Mutating a minibinder against a Bacteroidales immunity protein

The target is an Immunity protein 63 domain-containing protein from Bacteroidales, or possibly one domain of it: MVPKKELSLIMETIEKIKEKYCFLLEEGYNIVECNCESIVYKQQNSSRVILNFMIDRDKLSLAISTEYILNNKEYGKYDKYYDFFYIVKMLEPKIAFENIHADMYSSYLKNNLIKIMELFNQKHEKRTIAHLQKIIKQYNKERWEE

The starting design is a 74-residue minibinder: QIPAEARRPDGGYDLQILLDALREAAEENPDAKEQIEFVIEVIEEILKENEGGEEESEADAEYIELIMGIILPQ

This is the structural model for those sequences.
Amino acid sequence: MVPKKELSLIMETIEKIKEKYCFLLEEGYNIVECNCESIVYKQQNSSRVILNFMIDRDKLSLAISTEYILNNKEYGKYDKYYDFFYIVKMLEPKIAFENIHADMYSSYLKNNLIKIMELFNQKHEKRTIAHLQKIIKQYNKERWEE
Amino acid sequence: QIPAEARRPDGGYDLQILLDALREAAEENPDAKEQIEFVIEVIEEILKENEGGEEESEADAEYIELIMGIILPQ
């Protein structure tokens, strides 16, 4: 059961996400799930890219998946979504992990949406996932060995 | 930053020529070394999948173009 005060913060966060990412509607994305834990966007014209905004009170994170990943039994629960943090790092390898912040995601997604959709199309998504998994391993290694 | 000699008439790449050029560029450009080395890794993976055979896949060329266009400086 979510406390009344916490629910108010969650609802404010949901409205901020909808406002900040309103350009997705212009690109043909629609909200297909909206609850206290997440907002999910999916494109009507059968884009494979699925955008999942995860909500923790007044905080949000963005993760990407595809219909292939979600429907593939080979992927476990924790291998189905890739945090946008890692996608930014993949697209800009020179930027340090510590300089990647959620407040840049809306602008970055808007400016690179077509490229991101191409990286996750049927022809390329397996390679993109493999590289994202390497980046995740690199990030975890740096956190433990520094 | 793509060398003309690596570009084939059909729009694809001679991946070994491209790799050699990128390796040289990484040594010559320390500021871009990390970006160039990531691109090298992508191309090496493609060569491995093809067992060093003919690189004619339009999808492979498309991915290389996409990655280089995003990652390497204009």
């Amino acid at each position: 059961m979510v406390p009344k005060k916490e629910l108010s913060l969650i609802m404010e966060t949901i409205e901020k996400i909808k406002e900040k990412y309103c350009f997705l509607l212009e690109e043909g994305y629609n909200i297909v799930e909206c609850n206290c834990e997440s907002i999910v966007y999916k494109q009507q014209n059968s884009s494979r890219v699925i955008l999942n905004f995860m909500i923790d009170r007044d905080k949000l994170s963005l993760a990407i998946s595809t219909e292939y990943i979600l429907n593939n039994k080979e992927y476990g629960k924790y291998d189905k979504y890739y945090d946008f943090f890692y996608i930014v790092k993949m697209l800009e390898p020179k930027i340090a992990f510590e300089n990647i912040h959620a407040d840049m995601y809306s602008s970055y997604l808007k400016n690179n949406l077509i490229k991101i959709m191409e990286l996750f199309n049927q022809k390329h998504e397996k390679r993109t996932i493999a590289h994202l998994q390497k980046i995740i391993k690199q990030y975890n290694k740096e956190r433990w060995e520094e | 930053q793509i060398p003309a000699e690596a570009r084939r008439p059909d729009g694809g790449y001679d991946l070994q020529i491209l790799l050699d050029a990128l390796r040289e560029a990484a040594e010559e450009n320390p500021d871009a070394k990390e970006q160039i080395e990531f691109v090298i890794e992508v191309i090496e993976e493609i060569l491995k999948e093809n067992e060093g055979g003919e690189e004619e896949s339009e999808a492979d060329a498309e991915y290389i173009e996409l990655i280089m266009g995003i990652i390497l400086p204009q």

The site on the target is mostly helical. It combines nonpolar residues (Met90, Leu91, Pro93, Leu119) with positively charged ones (Lys94, Lys115, Lys123, Arg127, Lys134) and the polar His124, Thr128 and His131. The binder meets it with its second and third helices. All structures and outcomes here are computed predictions, and none has been confirmed by experiment.

Mutations are always in the binder, and each trial is built on and compared with the running best, initially the starting design.

Trial 1 changes phenylalanine 38 to histidine and isoleucine 70 to leucine. Phe38, on helix 2, rests against target Met90 and His131, while Ile70, on helix 3, touches target Leu91, Lys115 and Leu119. The predicted interface becomes neither stronger nor weaker, so the starting design stays. His38 meets target Pro93 and hydrogen bonds to His131, Leu70 keeps the same partners, and binder Tyr63 loses its hydrogen bond to target Thr128. The gains and losses may simply cancel.

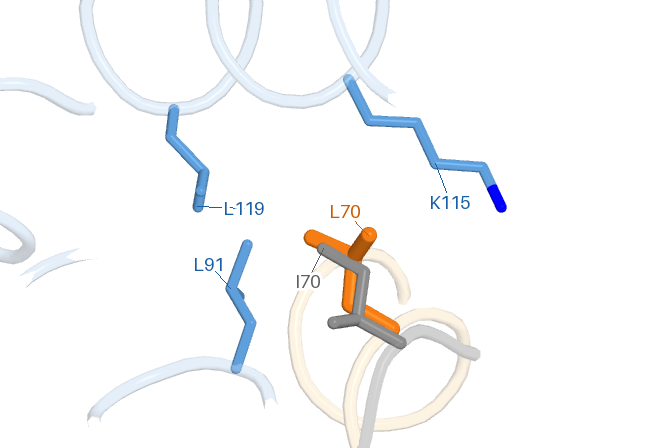
Isoleucine 70 to leucine beside target Leu91, Lys115 and Leu119, with the old side chain gray, the new one orange and target residues blue. Dashes in these pictures mark polar contacts in a single prediction; some don't hold up in repeat predictions, and the text doesn't count them.

Trial 2 changes alanine 59 to serine and isoleucine 71 to histidine, on helix 3, where the old residues touch target Lys123 and Pro93 respectively. In this variant, modelled recognition of the target is intact but no better, and neither mutation is kept. Ser59 only grazes the target. His71 hydrogen bonds to the backbone of target Met90, but binder Tyr63 leaves target Leu119 and swaps its hydrogen bond from Thr128 to His131, perhaps offsetting any benefit.

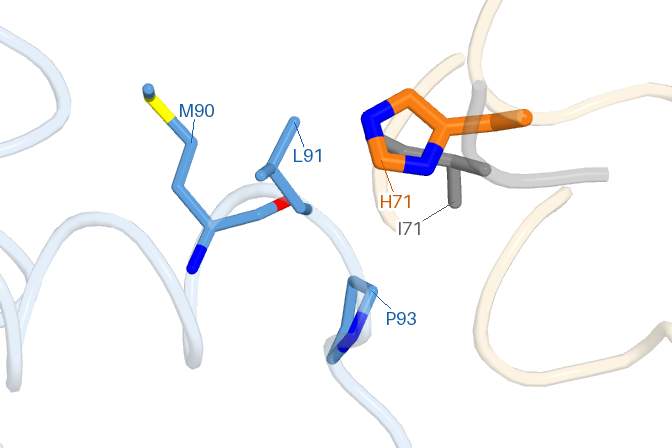
Isoleucine 71 to histidine beside target Met90, Leu91 and Pro93.

Trial 3 changes phenylalanine 38 to leucine and isoleucine 46 to alanine, both on helix 2. Phe38 covers target Met90 and His131, and Ile46 lies against target Arg127. After these mutations, the binder shows a predicted loss in affinity relative to the running best. It cannot be placed reliably on the target, so there are no new contacts to read. Both side chains shrink, making lost packing a plausible cause.

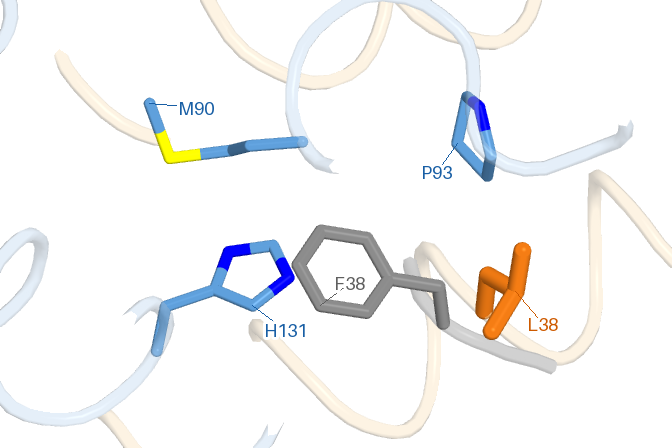
Phenylalanine 38 to leucine near target Met90, Pro93 and His131.

Trial 4 changes proline 30 to glutamate and tyrosine 63 to phenylalanine. Pro30, on helix 2, has no consistent target contact. Tyr63, on helix 3, touches target Leu119, His124 and Arg127 and hydrogen bonds to Thr128. The computed interface becomes stronger, and this variant is the new running best. Phe63 sits against target His124, Arg127 and His131, binder Ile71 picks up target Leu91, and Glu30 stays off the interface. The site may prefer a ring with no hydroxyl to bury, or removing proline may steady the helix.

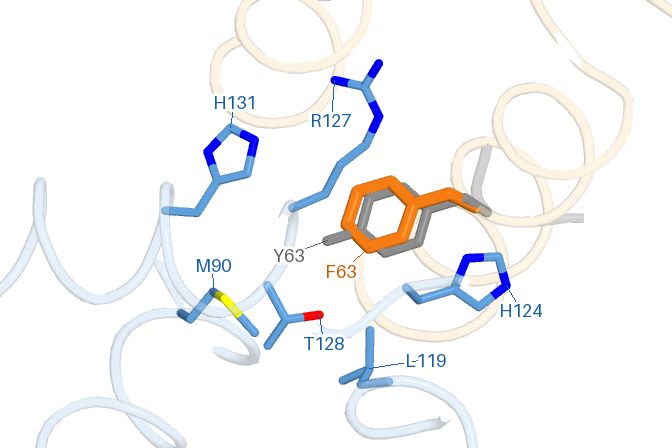
Tyrosine 63 to phenylalanine among target Met90, Leu119, His124, Arg127, Thr128 and His131.

Trial 5 changes isoleucine 46 to leucine and phenylalanine 63 back to tyrosine. Both old residues touch target Arg127, and Phe63 also meets target His124 and His131. Predicted recognition is far poorer, and no dependable binding arrangement emerges. Restoring the hydroxyl may undo the previous gain, but the drop is larger than that gain, which suggests that the different branching of Leu46 also costs something.

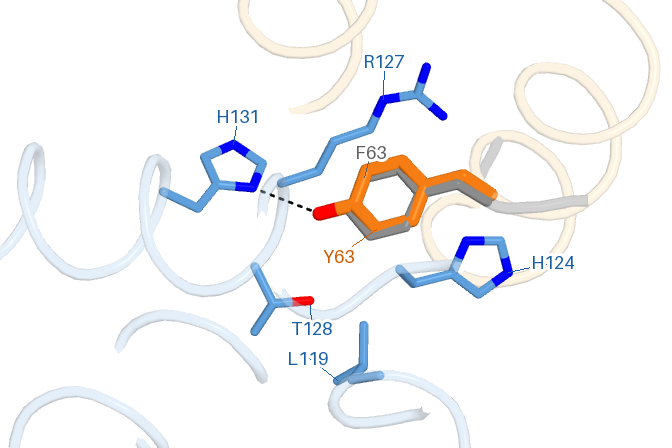
Phenylalanine 63 to tyrosine among target Leu119, His124, Arg127, Thr128 and His131.

Trial 6 changes aspartate 60 to tyrosine, glutamate 62 to asparagine and isoleucine 70 to valine, all on helix 3. Asp60 and Glu62 form salt bridges with target Arg127 and Lys123 respectively, and Ile70 contacts target Leu91, Lys115 and Leu119. The binder shows a large loss in expected affinity, and its position becomes uncertain. Removing two acids opposite a basic surface is a likely cause, though the shorter valine could contribute.

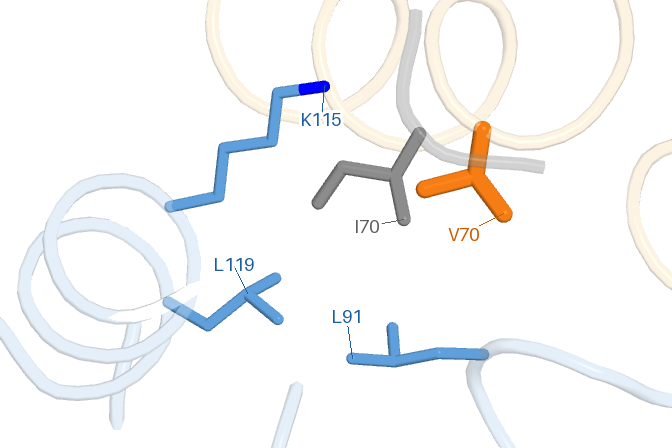
Isoleucine 70 to valine, overlaid on the earlier design's pose, near target Leu91, Lys115 and Leu119.

Trial 7 changes aspartate 31 to glutamate and isoleucine 70 to phenylalanine. Asp31, on helix 2, has a backbone hydrogen bond with target Lys94, and Ile70 sits among target Leu91, Lys115 and Leu119. The modelled interface becomes weaker. Phe70 additionally reaches target Asn112, but Glu31 has no lasting contact, and binder Glu34, Phe38 and Ile71 lose target Lys94, Pro93 and Leu91 respectively. The bulky ring may pry this end of the interface apart, or the lost hydrogen bond may loosen it.

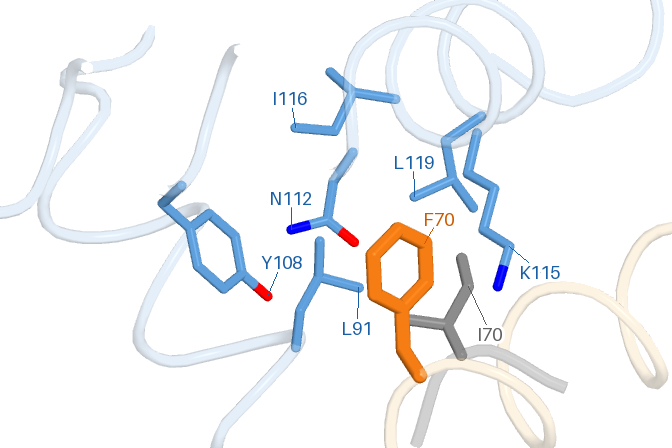
Isoleucine 70 to phenylalanine among target Leu91, Tyr108, Asn112, Lys115, Ile116 and Leu119.

Trial 8 changes arginine 7 to phenylalanine and isoleucine 46 to aspartate. Arg7 is in a loop with no regular target partner, while Ile46 leans on target Arg127. Computed recognition is much poorer, with no trustworthy placement of the binder. An acid near arginine might seem attractive, but this position probably needs nonpolar bulk, and aspartate is also a poor helix former. An effect of Phe7 cannot be excluded.

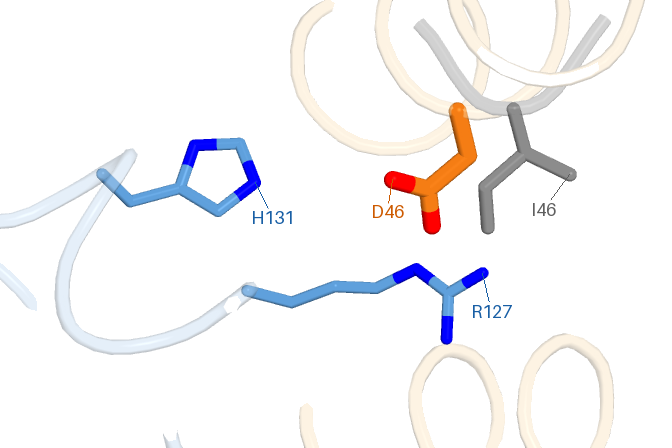
Isoleucine 46 to aspartate near target Arg127 and His131.

Trial 9 changes aspartate 60 to tyrosine and isoleucine 70 to methionine. Asp60 pairs with target Arg127, and Ile70 touches target Leu91, Lys115 and Leu119. Predicted affinity is on a par with the running best, which stays. Met70 keeps those partners and adds target Asn112. Tyr60 only brushes target Arg127, but binder Glu55 takes over the salt bridge, which may compensate. This points toward Asn62 or Val70 as the trouble in trial 6.

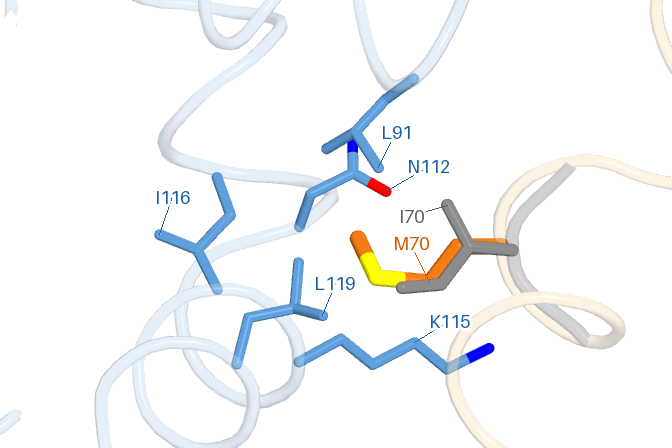
Isoleucine 70 to methionine among target Leu91, Asn112, Lys115, Ile116 and Leu119.

Trial 10 changes phenylalanine 38 to isoleucine and asparagine 50 to glutamate, both on helix 2. Phe38 currently touches target Met90, Pro93 and His131, whereas Asn50 has no stable contact. The predicted interface becomes stronger, and both mutations are carried forward. Ile38 retains only target Pro93, Glu50 finds no partner, and binder Phe63 gains target Thr128 while several other contacts disappear. The contacts do not explain the gain well. Glutamate might help through its helix preference or its attraction to a basic site.

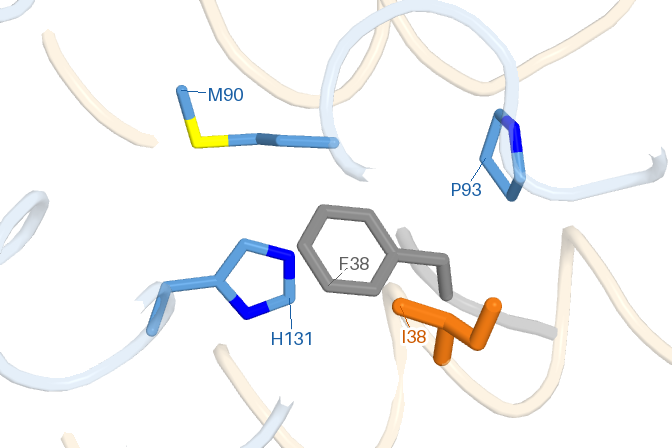
Phenylalanine 38 to isoleucine beside target Met90, Pro93 and His131.

Trial 11 changes glutamine 35 to tyrosine and isoleucine 38 to threonine. These helix 2 neighbors touch target Lys94 and Pro93 respectively. Modelled recognition is far poorer. Tyr35 contacts both of those residues, but Thr38 merely skims target His131 and Gln138, and binder Asp31 loses its backbone hydrogen bond with target Lys94. Threonine may be too small and polar here, or the added ring may displace the helix.

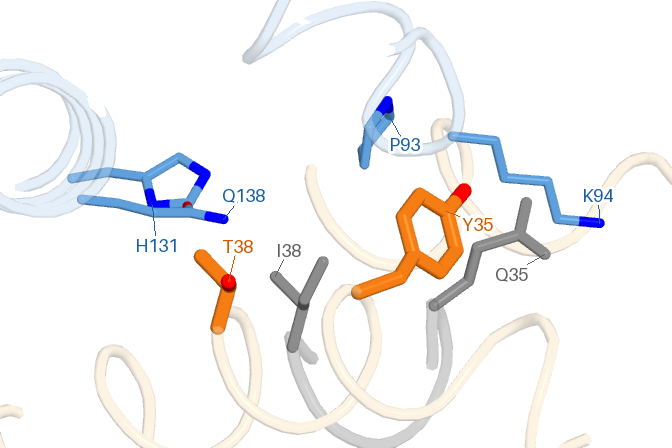
Glutamine 35 to tyrosine and isoleucine 38 to threonine near target Pro93, Lys94, His131 and Gln138.

Trial 12 changes phenylalanine 63 to tryptophan and leucine 66 to isoleucine. Phe63 lies against target His124, Arg127 and Thr128, and Leu66, a helical turn away, against target Glu118 and Leu119. The computed interface is about as strong as before, so neither is kept. Trp63 adds target His131 and a hydrogen bond to Thr128, while Ile66 holds only target Leu119, and binder Asp31 and Ile38 lose contacts. Position 63 appears to have room for a larger aromatic ring.

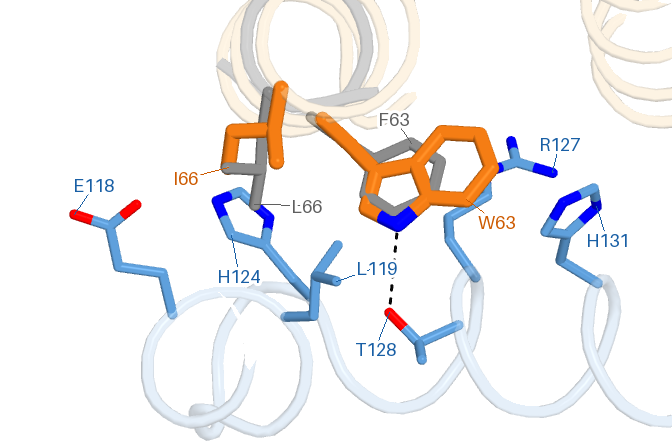
Phenylalanine 63 to tryptophan and leucine 66 to isoleucine among target Glu118, Leu119, His124, Arg127, Thr128 and His131.

Trial 13 changes glutamine 35 to histidine, glutamate 62 to aspartate and phenylalanine 63 to isoleucine. Gln35 touches target Lys94, Glu62 pairs with target Lys123, and Phe63 meets target His124, Arg127 and Thr128. Predicted recognition is far poorer, and the complex has no well-defined geometry. A branched side chain may be unable to replace the flat ring, though the other two mutations could share responsibility.

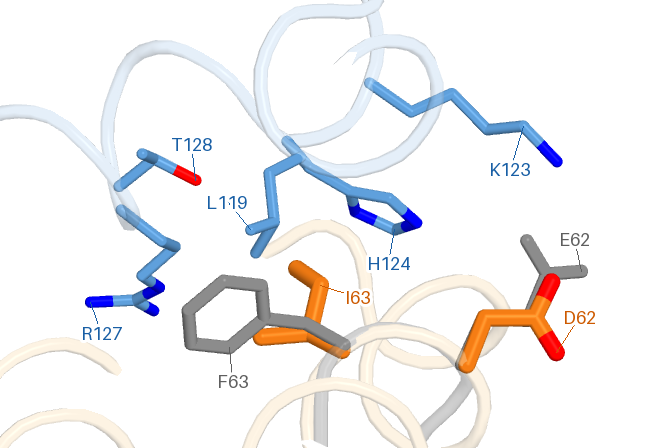
Phenylalanine 63 to isoleucine and glutamate 62 to aspartate, overlaid on the earlier design's pose, near target Lys123, His124, Arg127 and Thr128.

Trial 14 changes valine 42 to asparagine, aspartate 60 to glutamate and phenylalanine 63 to methionine. Val42, on helix 2, lightly contacts target His131, Asp60 bridges to target Arg127, and Phe63 covers target His124, Arg127 and Thr128. The binder shows a steep loss in predicted affinity and cannot be docked with confidence. Since Glu60 preserves the charge, the missing ring or the polar Asn42 seems the likelier cause.

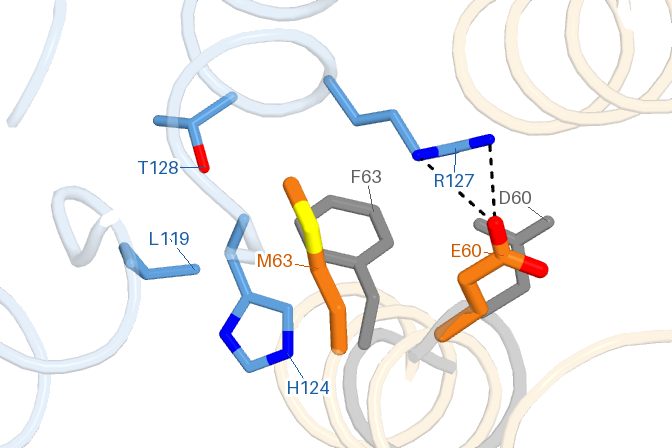
Phenylalanine 63 to methionine and aspartate 60 to glutamate near target Leu119, His124, Arg127 and Thr128.

Trial 15 changes leucine 47 to alanine, alanine 59 to aspartate and isoleucine 67 to leucine. Leu47, on helix 2, has no persistent target contact. On helix 3, Ala59 touches target Lys123 and Ile67 just reaches target His131. The modelled interface becomes much stronger, and all three mutations enter the running best.

Their own contacts hardly change, but helix 2 rearranges its partners. Binder Gln35 and Ile38 leave target Lys94 and Pro93, and binder Glu34 hydrogen bonds to target Gln138, despite approaching the like-charged Glu142. Ala47 and Leu67 may let the helices repack, and Asp59 puts a negative charge by a lysine, but no single mutation can be credited.

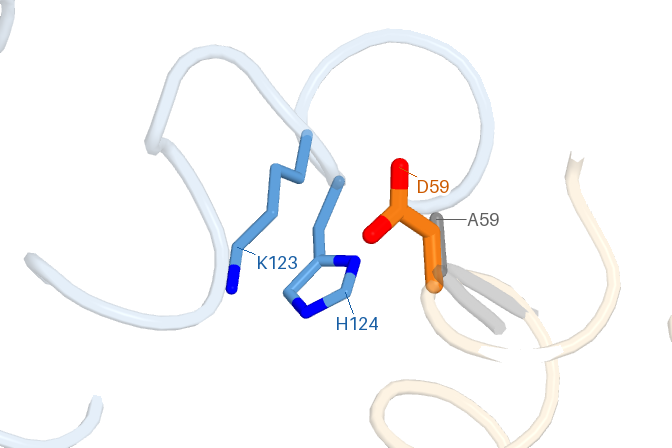
Alanine 59 to aspartate beside target Lys123 and His124.

Trial 16 changes glutamate 62 to asparagine and phenylalanine 63 to leucine. Glu62 pairs with target Lys123 and touches His124, while Phe63 contacts target His124, Arg127 and Thr128. Computed recognition is much poorer. Asn62 loses the salt bridge, and Leu63 no longer reaches target Thr128. Binder Asp59 forms its own bridge to target Lys123, but apparently cannot make up for losing the acid and the ring together.

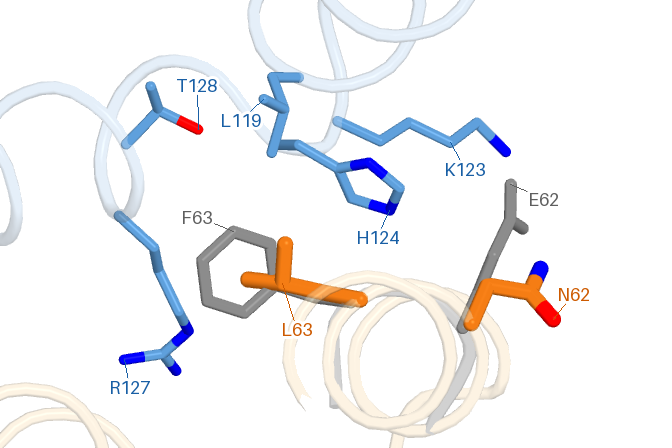
Phenylalanine 63 to leucine and glutamate 62 to asparagine near target Leu119, Lys123, His124, Arg127 and Thr128.

Trial 17 changes glutamate 34 to methionine, phenylalanine 63 to isoleucine and isoleucine 70 to leucine. Glu34 hydrogen bonds to target Gln138 near Glu142, Phe63 meets target His124, Arg127 and Thr128, and Ile70 touches target Leu91, Pro93 and Lys115. Expected affinity falls far below the running best, with no reliable bound structure. Leu70 appears tolerated in trial 1, so suspicion falls on the lost ring and possibly the lost hydrogen bond.

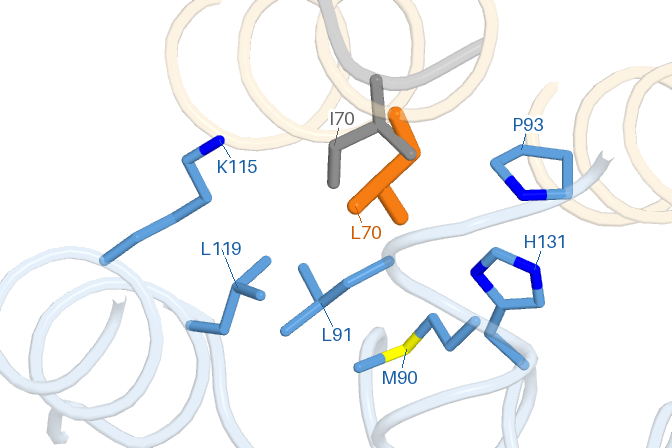
Isoleucine 70 to leucine, overlaid on the earlier design's pose, near target Leu91, Pro93, Lys115 and Leu119.

Trial 18 changes valine 42 to glutamate and glutamate 62 to aspartate. Val42 rests on target His131 and Lys134, and Glu62 engages target Lys123 and His124. The predicted interface becomes far weaker. Yet Glu42 gains a hydrogen bond to target His131 and a salt bridge to Lys134, and Asp62 keeps its bridge, although it loses target His124. Binder Glu34 also lets go of target Gln138. Partly burying a charge at 42 may cost more than the new bonds repay, or the shorter acid at 62 may shift the binder.

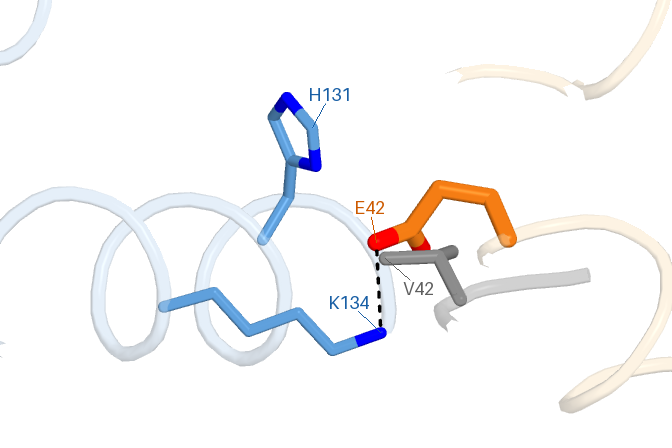
Valine 42 to glutamate beside target His131 and Lys134.

The overall best is the design from trial 15, which has a confidently modelled interface and is predicted to bind far better than the start. It carries Glu30 and Phe63 from trial 4, Ile38 and Glu50 from trial 10, and Ala47, Asp59 and Leu67 from trial 15.

Its sequence is: QIPAEARRPDGGYDLQILLDALREAAEENEDAKEQIEIVIEVIEEIAKEEEGGEEESEDDAEFIELLMGIILPQ

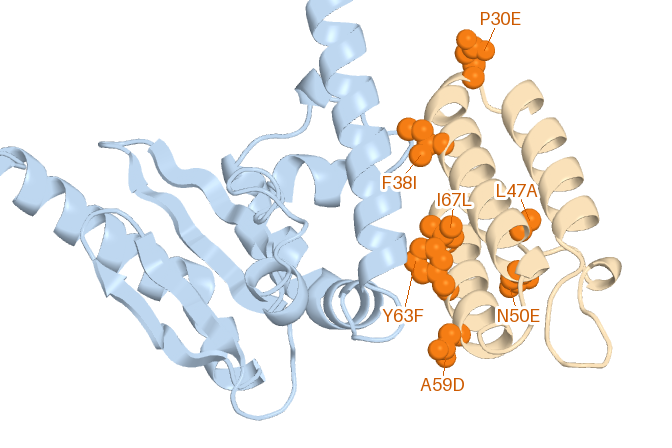
The whole final complex, with the target pale blue, the binder pale orange and side chains that differ from the start as orange spheres.

Against this target, the predictions favor an aromatic ring at binder position 63, facing target His124, Arg127 and Thr128. Phenylalanine has the best support, tryptophan looks tolerated, and tyrosine seems less suitable. Around it they favor medium-sized nonpolar side chains: Ile38 against target Lys134, Ile135 and Gln138, Val42 against target His131 and Lys134, Ile46 against target Arg127, Leu66 against target Leu119, and Ile70 and Ile71 by target Pro93. Leucine and methionine also appear acceptable at 70.

They also favor acids facing the target's basic residues, with binder Glu41 and Glu45 at target Lys134, binder Glu49 and Asp60 at target Arg127, and binder Asp59 and Glu62 at target Lys123. Binder Glu34 and Gln35 add hydrogen bonds to target Gln138. Positions off the interface deserve attention too, since every predicted improvement includes one.

The predictions argue against a nonaromatic residue at 63, replacing Ile46, shortening or neutralizing Glu62, and a polar residue at 42, and more tentatively against threonine at 38 or phenylalanine or valine at 70. Each of these comes alongside other mutations, so the patterns that recur across trials deserve the most weight.